User: My target is Arabidopsis thaliana mitochondrial branched-chain-amino-acid aminotransferase 1 (BCAT1): KIWGFRMHGTKAAASVVEEHVSGAEREDEEYADVDWDNLGFSLVRTDFMFATKSCRDGNFEQGYLSRYGNIELNPAAGILNYGQGLIEGMKAYRGEDGRVLLFRPELNAMRMKIGAERMCMHSPSVHQFIEGVKQTVLANRRWVPPPGKGSLYLRPLLFGSGASLGVAAASEYTFLVFGSPVQNYFKEGTAALNLYVEEVIPRAYLGGTGGVKAISNYGPVLEVMRRAKSRGFSDVLYLDADTGKNIEEVSAANIFLVKGNTIVTPATSGTILGGITRKSIIEIALDLGYKVEERSVPVEELKEAEEVFCTGTAAGVASVGSITFKNTRTEYKVGDGIVTQQLRSILVGIQTGSIQDTKDWVLQIA

My starting nanobody is: EVQLLESGGGEVQPGGSLRLSCAASGFTFSLYDISWYRQAPGKQREWVSTIYAGGSSNYAESVKGRFTISRDNAKNTLYLQMSSLRAEDTAVYYCAAGYDSYSTDHWGQGTLVTVKP

Backbone model:
Amino acid sequence: KIWGFRMHGTKAAASVVEEHVSGAEREDEEYADVDWDNLGFSLVRTDFMFATKSCRDGNFEQGYLSRYGNIELNPAAGILNYGQGLIEGMKAYRGEDGRVLLFRPELNAMRMKIGAERMCMHSPSVHQFIEGVKQTVLANRRWVPPPGKGSLYLRPLLFGSGASLGVAAASEYTFLVFGSPVQNYFKEGTAALNLYVEEVIPRAYLGGTGGVKAISNYGPVLEVMRRAKSRGFSDVLYLDADTGKNIEEVSAANIFLVKGNTIVTPATSGTILGGITRKSIIEIALDLGYKVEERSVPVEELKEAEEVFCTGTAAGVASVGSITFKNTRTEYKVGDGIVTQQLRSILVGIQTGSIQDTKDWVLQIA
Amino acid sequence: EVQLLESGGGEVQPGGSLRLSCAASGFTFSLYDISWYRQAPGKQREWVSTIYAGGSSNYAESVKGRFTISRDNAKNTLYLQMSSLRAEDTAVYYCAAGYDSYSTDHWGQGTLVTVKP
């Protein structure tokens, strides 16, 4: 329960967070009372979240843990009026040996920093980002699923919280990290996805924000995705805005084609989010001896692929079973013994500690 | 301020070898995918090789087996070892660094490699 008022200068009221919460002391039980076998990607409220704000000079304060709860915003906050905000997505994994692991968290930190530059926002340093994530995971340790039962999804969130009138960058920024135990991002679970090629509405365009993880990128995809889902598709595959001839990505995941010993993915040329799973799968594939091509991919090339898969932190490595383009449905190999499954197994093995991390990608935090 | 400074170019006989270097500063080198590109006179710039942040390497088919890309994260330096050079390899060679949003955000000034008969 929040207690007290802060009557301080011009403020009328503020929430008083129960301070002094030590995550380690409050989490004696190994696991929260959760049905670990029935997780999806719905929000499950956890115990704590991390918060900090920018100082007047643009640097962020040390930050603090608070109980998971609502936040208060001035109606004129930049995020509410002008969409000035960024998200990240990352997971904490529990290995069979009891370790709690993060996967390439410095890349998430740098991606938020790059996005902040694009959105004219101050951003926490890489160190502050990672410390905030570490504190959040440790304070919520009992919410990290048992081995094989999912992961703790972490949402670093940066937004303009300062009040201002007119179209201007916010005067104050808030950085939050919260988590939720998750398993399947797509409703289909581990079943293969069925995608529809969207020919009219692009996800992104040169000069826009499609290359950074801006909050404002995701509202516009909702209508397109709803229409596809009402027709029985899992999601849509977007084409480039400039020509309408090259594939780009799914609503919130990158896409790969498998053509014999060659794996192809659209290049990240300012309109495609540089996914961390995408970057990792590229290296895993190269180390296994596949040819990897990062380039423009004409939509007609979909007919030449043997396998198609999507990558994202939330989705992991998800097989695509079919893609429909101009009323033509192309089907792809799925299941065990295919390249997609090989890549997925290696990635998950590294993330969970069951496969040796030769690239220093895993950070142990417990 | 990000800087990429190539060196090691020069003239060489067919079949010879050269080693190019690219000194980087102003960013966290170890987190970036770093590439070599080249541009011959009158032609478009073409991708040569990439070394990824995790150490994996990828090559254009025209140079595979003859060129080796490497990086030294302690010295913030990228290398391209070129062997069995051919007249077609004559070009200005550029190093380029990319991160998530833009795969080649930063470019060097280039170093000239000339393979003479």

Where does it sit?

Advisor: Numbering each chain sequentially, its CDR2 loop lies against the target helix carrying Ile282, Glu283 and Leu286. In CDR1, Asp33 forms a salt bridge with target Lys279, while CDR3's Tyr99 rests along another target helix, from Leu107 to Ile114. All structures and binding changes here are a computational model's predictions, not measurements.

User: What happens with glycine 55 to methionine and serine 57 to valine?

Advisor: The design ranks about the same, so the start stays. Position 55 hydrogen-bonds to target Glu283 through its backbone, which methionine also manages, and either residue at 57 only grazes target Leu286.

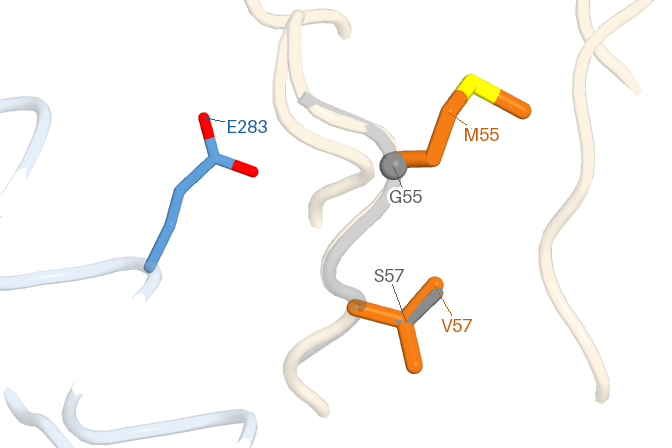
Glycine 55 to methionine and serine 57 to valine near Glu283, with old side chains gray, new ones orange and target residues blue. Here and below, any dashes link polar atoms that lie close in one sampled model; the description keeps to bonds found in a majority of the models.

User: And asparagine 58 to methionine with aspartate 100 to tyrosine?

Advisor: This design is predicted to bind far more weakly and is dropped. Asn58 lies against target Leu286 and hydrogen-bonds to the backbone of target Val292; methionine touches Val292 but lacks the amide for that bond. In CDR3, Tyr100 engages target Thr268, Lys279 and Glu294 where aspartate made only light contact, but neighboring Tyr99 loses contacts with target Leu107 and Arg111. Either substitution could be responsible.

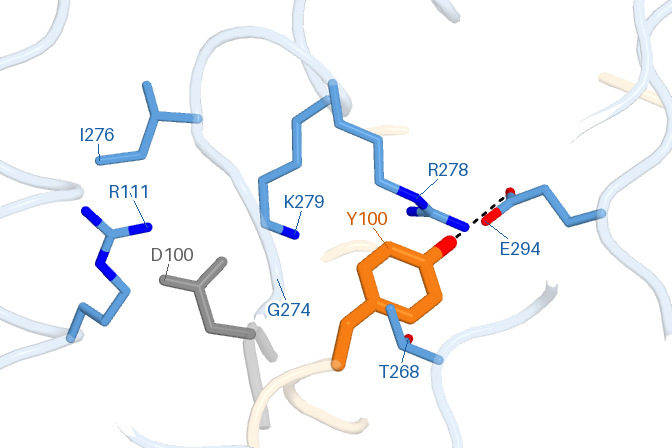
Aspartate 100 to tyrosine among target residues including Thr268, Lys279 and Glu294.

User: What about serine 103 to arginine alone?

Advisor: It ranks worse, so the start remains. This CDR3 serine skims target Thr268, whereas arginine pairs with target Glu117. The nanobody shifts, losing Asp33's salt bridge and Leu31's packing against target Glu106 and Leu107, which probably outweighs the new pairing.

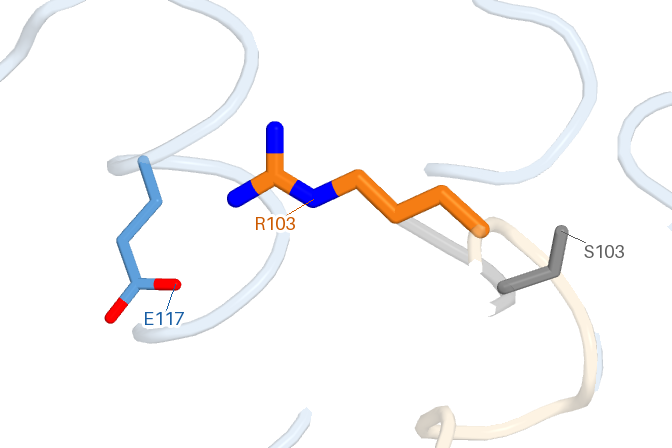
Serine 103 to arginine beside target Glu117, with the old binder overlaid on the new pose.

User: Serine 57 to threonine with serine 103 to glutamine?

Advisor: The predicted effect is positive, making this the best design so far. Position 57 still just brushes target Leu286, and 103 trades faint contact with target Thr268 for faint contact with Gly270. These contacts do not explain the gain.

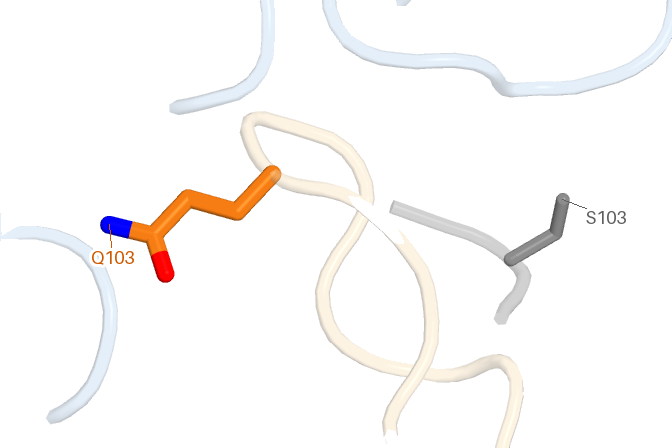
Serine 103 to glutamine, with the old binder overlaid on the new pose.

User: Building on that, alanine 53 to asparagine and serine 56 to glutamine?

Advisor: Binding becomes far less likely, by the model, and neither is kept. Ala53 sits loosely by target Arg104 and Glu283, while Ser56 hydrogen-bonds to target Glu283, Asp287 and Lys359. The variant cannot be placed reliably, so its contacts are unknown. Glutamine may be too long for serine's close network, though Asn53 could also contribute.

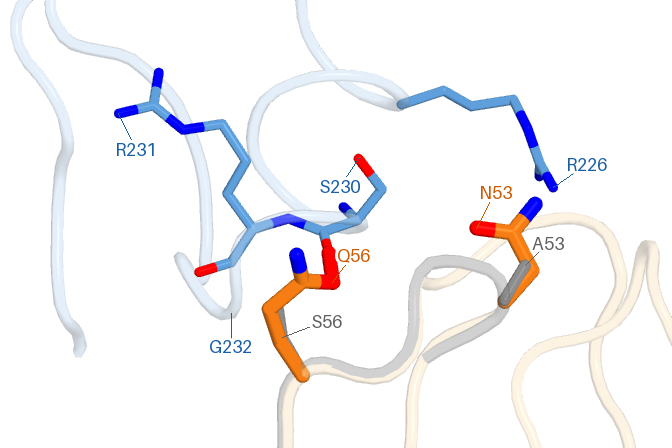
Alanine 53 to asparagine and serine 56 to glutamine, overlaid in the new pose near target Arg226 and Arg231.

User: Tyrosine 52 to histidine, with threonine 57 to serine?

Advisor: That ranks far worse and is set aside. Tyr52 covers target Ile282, Glu283 and Leu286 and hydrogen-bonds to Glu294; the variant has no dependable placement. Since the starting design docks with Ser57, the smaller, more polar ring at 52 is the likelier cause.

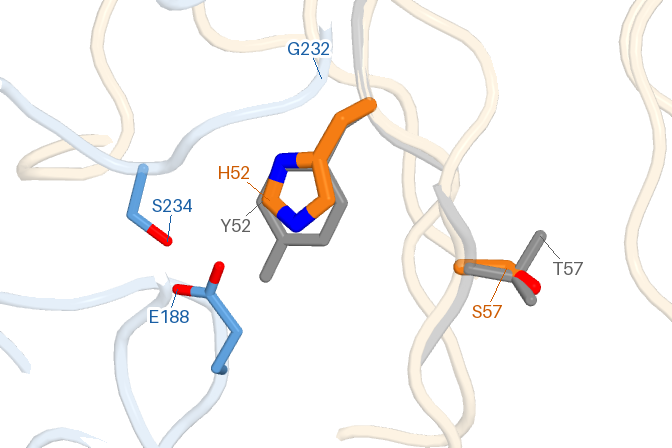
Tyrosine 52 to histidine and threonine 57 to serine, overlaid in the new pose near target Glu188, Gly232 and Ser234.

User: How about threonine 57 to serine with asparagine 58 to proline?

Advisor: The predicted effect is strongly negative, so both are discarded. Where this design would sit is uncertain. Proline cannot reproduce Asn58's hydrogen bond to target Val292, and its constrained backbone may distort CDR2.

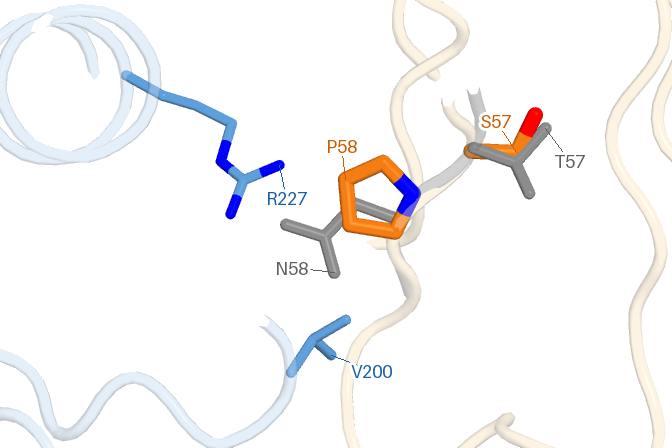
Asparagine 58 to proline and threonine 57 to serine, overlaid in the new pose near target Val200 and Arg227.

User: And glycine 54 to serine, also with threonine 57 to serine?

Advisor: Predicted binding is much weaker, and the best design so far stands. Gly54's backbone hydrogen-bonds to target Glu283 and Lys359, while the variant yields no trustworthy arrangement. Glycine allows backbone angles that other residues disfavor, and this turn may need them.

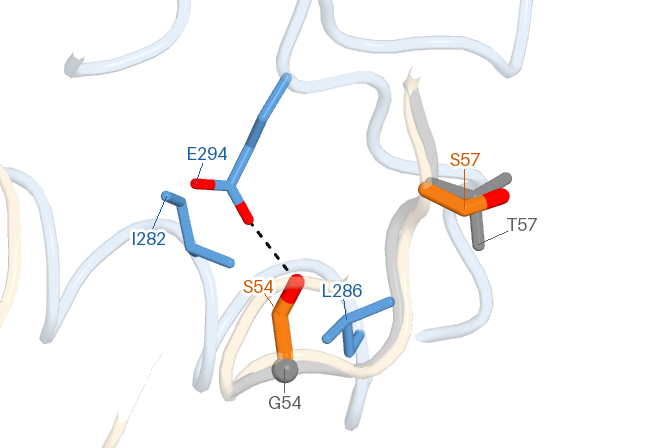
Glycine 54 to serine and threonine 57 to serine, overlaid in the new pose near target Ile282, Leu286 and Glu294.

User: What do alanine 53 to threonine and tyrosine 102 to glutamine do?

Advisor: The design is predicted to bind far more tightly and becomes the best so far. Threonine hydrogen-bonds to target Arg104, which alanine hardly reaches. In CDR3, position 102 moves from target Arg118 to Ala267 and Glu294, and binder Asp100 gains a salt bridge with target Lys279. Both loops plausibly benefit, but the credit cannot be divided.

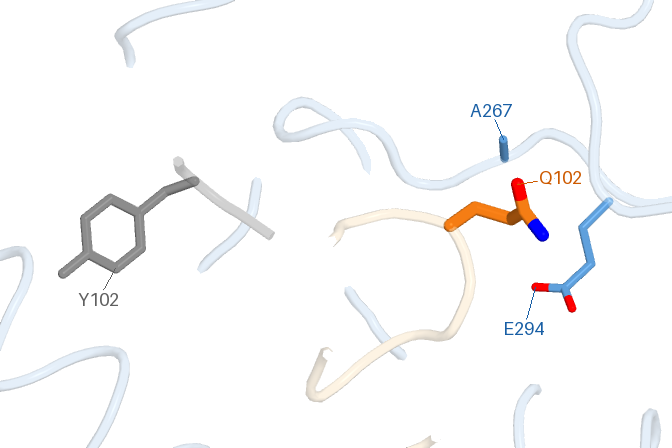
Tyrosine 102 to glutamine, overlaid in the new pose near target Ala267 and Glu294.

User: From there, tyrosine 32 to leucine and asparagine 58 to tryptophan?

Advisor: They rank far worse and are not kept. In CDR1, Tyr32 grazes target Met110, while leucine finds no steady partner. Tryptophan spreads over target Leu286, Val292 and Glu293 but gives up the hydrogen bond to Val292's backbone, and framework Glu61 loses its salt bridge with target Lys291. Bulk seems a poor replacement for these polar contacts, although Leu32 may share the blame.

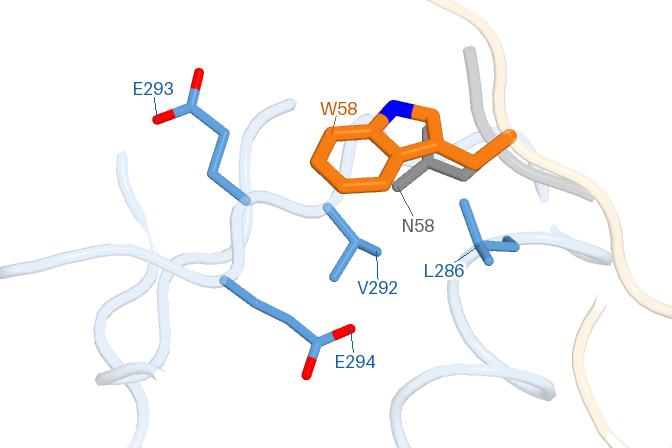
Asparagine 58 to tryptophan beside target Leu286, Val292, Glu293 and Glu294.

User: Tyrosine 52 to methionine with serine 101 to glutamine?

Advisor: By the model, this design is much less likely to bind, so it is dropped. Methionine keeps Tyr52's contact with target Ile282 and Glu283, but not Leu286. Gln101 only skims target Thr268 and Ser269. Both old residues hydrogen-bond to target Glu294 and neither replacement does, which may account for part of the loss.

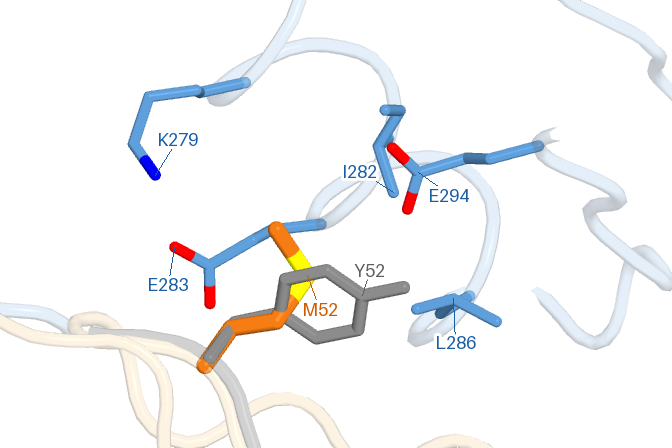
Tyrosine 52 to methionine among target Lys279, Ile282, Glu283, Leu286 and Glu294.

User: Serine 101 to arginine with glutamine 102 to tryptophan?

Advisor: A slightly positive predicted effect makes this the best design so far. Arg101 gives up serine's hydrogen bond to target Glu294, suggesting that bond is dispensable. Trp102 lies against target Ala267 and Glu294, as glutamine does. Binder Tyr99 swaps its hydrogen bond from target Leu107 to Gly274, and binder Asp100 loses its salt bridge. These trades offer no clear cause for the small gain.

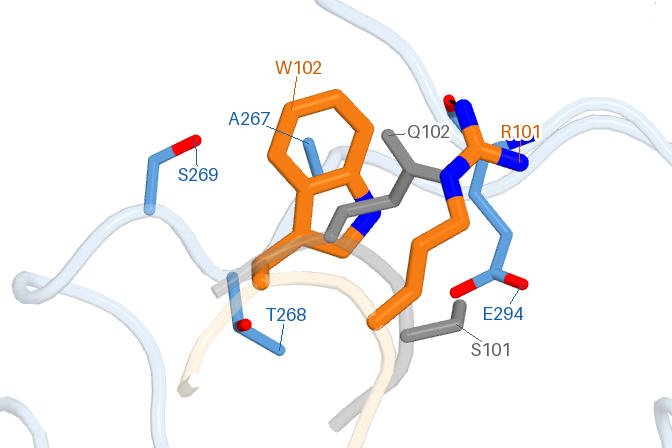
Serine 101 to arginine and glutamine 102 to tryptophan near target Ala267, Thr268, Ser269 and Glu294.

User: Then tryptophan 102 to histidine?

Advisor: The predicted effect is neutral, so tryptophan stays. Histidine meets the same target residues, Ala267 and Glu294, suggesting a smaller ring suffices here.

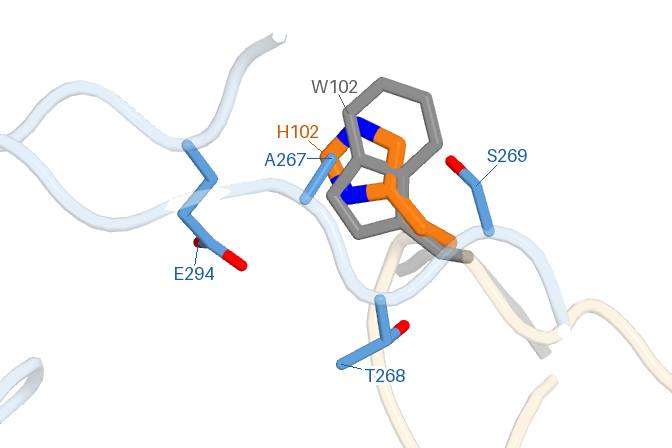
Tryptophan 102 to histidine near target Ala267, Thr268, Ser269 and Glu294.

User: And aspartate 33 to methionine with glutamine 103 to histidine?

Advisor: The pair ranks far worse and is left out. No reliable complex emerges. Uncharged methionine cannot replace Asp33's salt bridge with target Lys279, whereas Gln103 makes only glancing contacts around target Thr268. The lost charge is the likelier cause, though it is not tested alone.

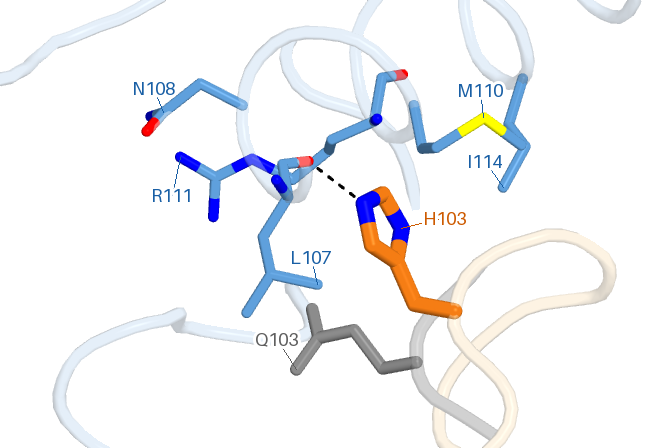
Glutamine 103 to histidine, overlaid in the new pose near target Leu107, Met110, Arg111 and Ile114.

User: Which design is best overall?

Advisor: The one combining alanine 53 to threonine, serine 57 to threonine, serine 101 to arginine, tyrosine 102 to tryptophan and serine 103 to glutamine. It ranks far better than the start, with a confidently predicted interface: EVQLLESGGGEVQPGGSLRLSCAASGFTFSLYDISWYRQAPGKQREWVSTIYTGGSTNYAESVKGRFTISRDNAKNTLYLQMSSLRAEDTAVYYCAAGYDRWQTDHWGQGTLVTVKP

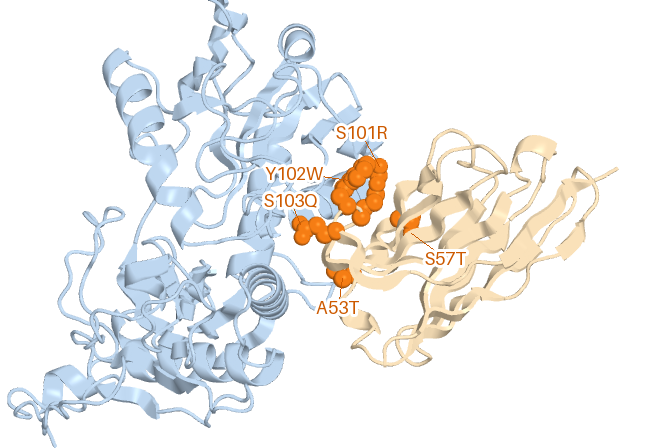
The final complex, with the target pale blue, the binder pale orange and side chains that differ from the start as orange spheres.

User: What does this target want from a binder?

Advisor: The predictions favor a closely fitted CDR2: tyrosine at 52 for both packing and hydrogen bonding, glycine at 54 and a small hydroxyl side chain at 56 around target Glu283, and an amide at 58 for target Val292's backbone. Acidic residues at binder positions 33 and 61 meet target Lys279 and Lys291, and aromatic Tyr99, never substituted here, covers the other helix.

The largest predicted gain pairs threonine at 53, reaching target Arg104, with position 102 lying against target Ala267 and Glu294, where glutamine, tryptophan and histidine all fit. The predictions disfavor arginine at 103 and designs that remove Asp33's charge, replace Tyr52, enlarge 54 or 56, or put a hydrophobic residue or proline at 58. Most of these substitutions come in pairs, so their individual roles remain inferences.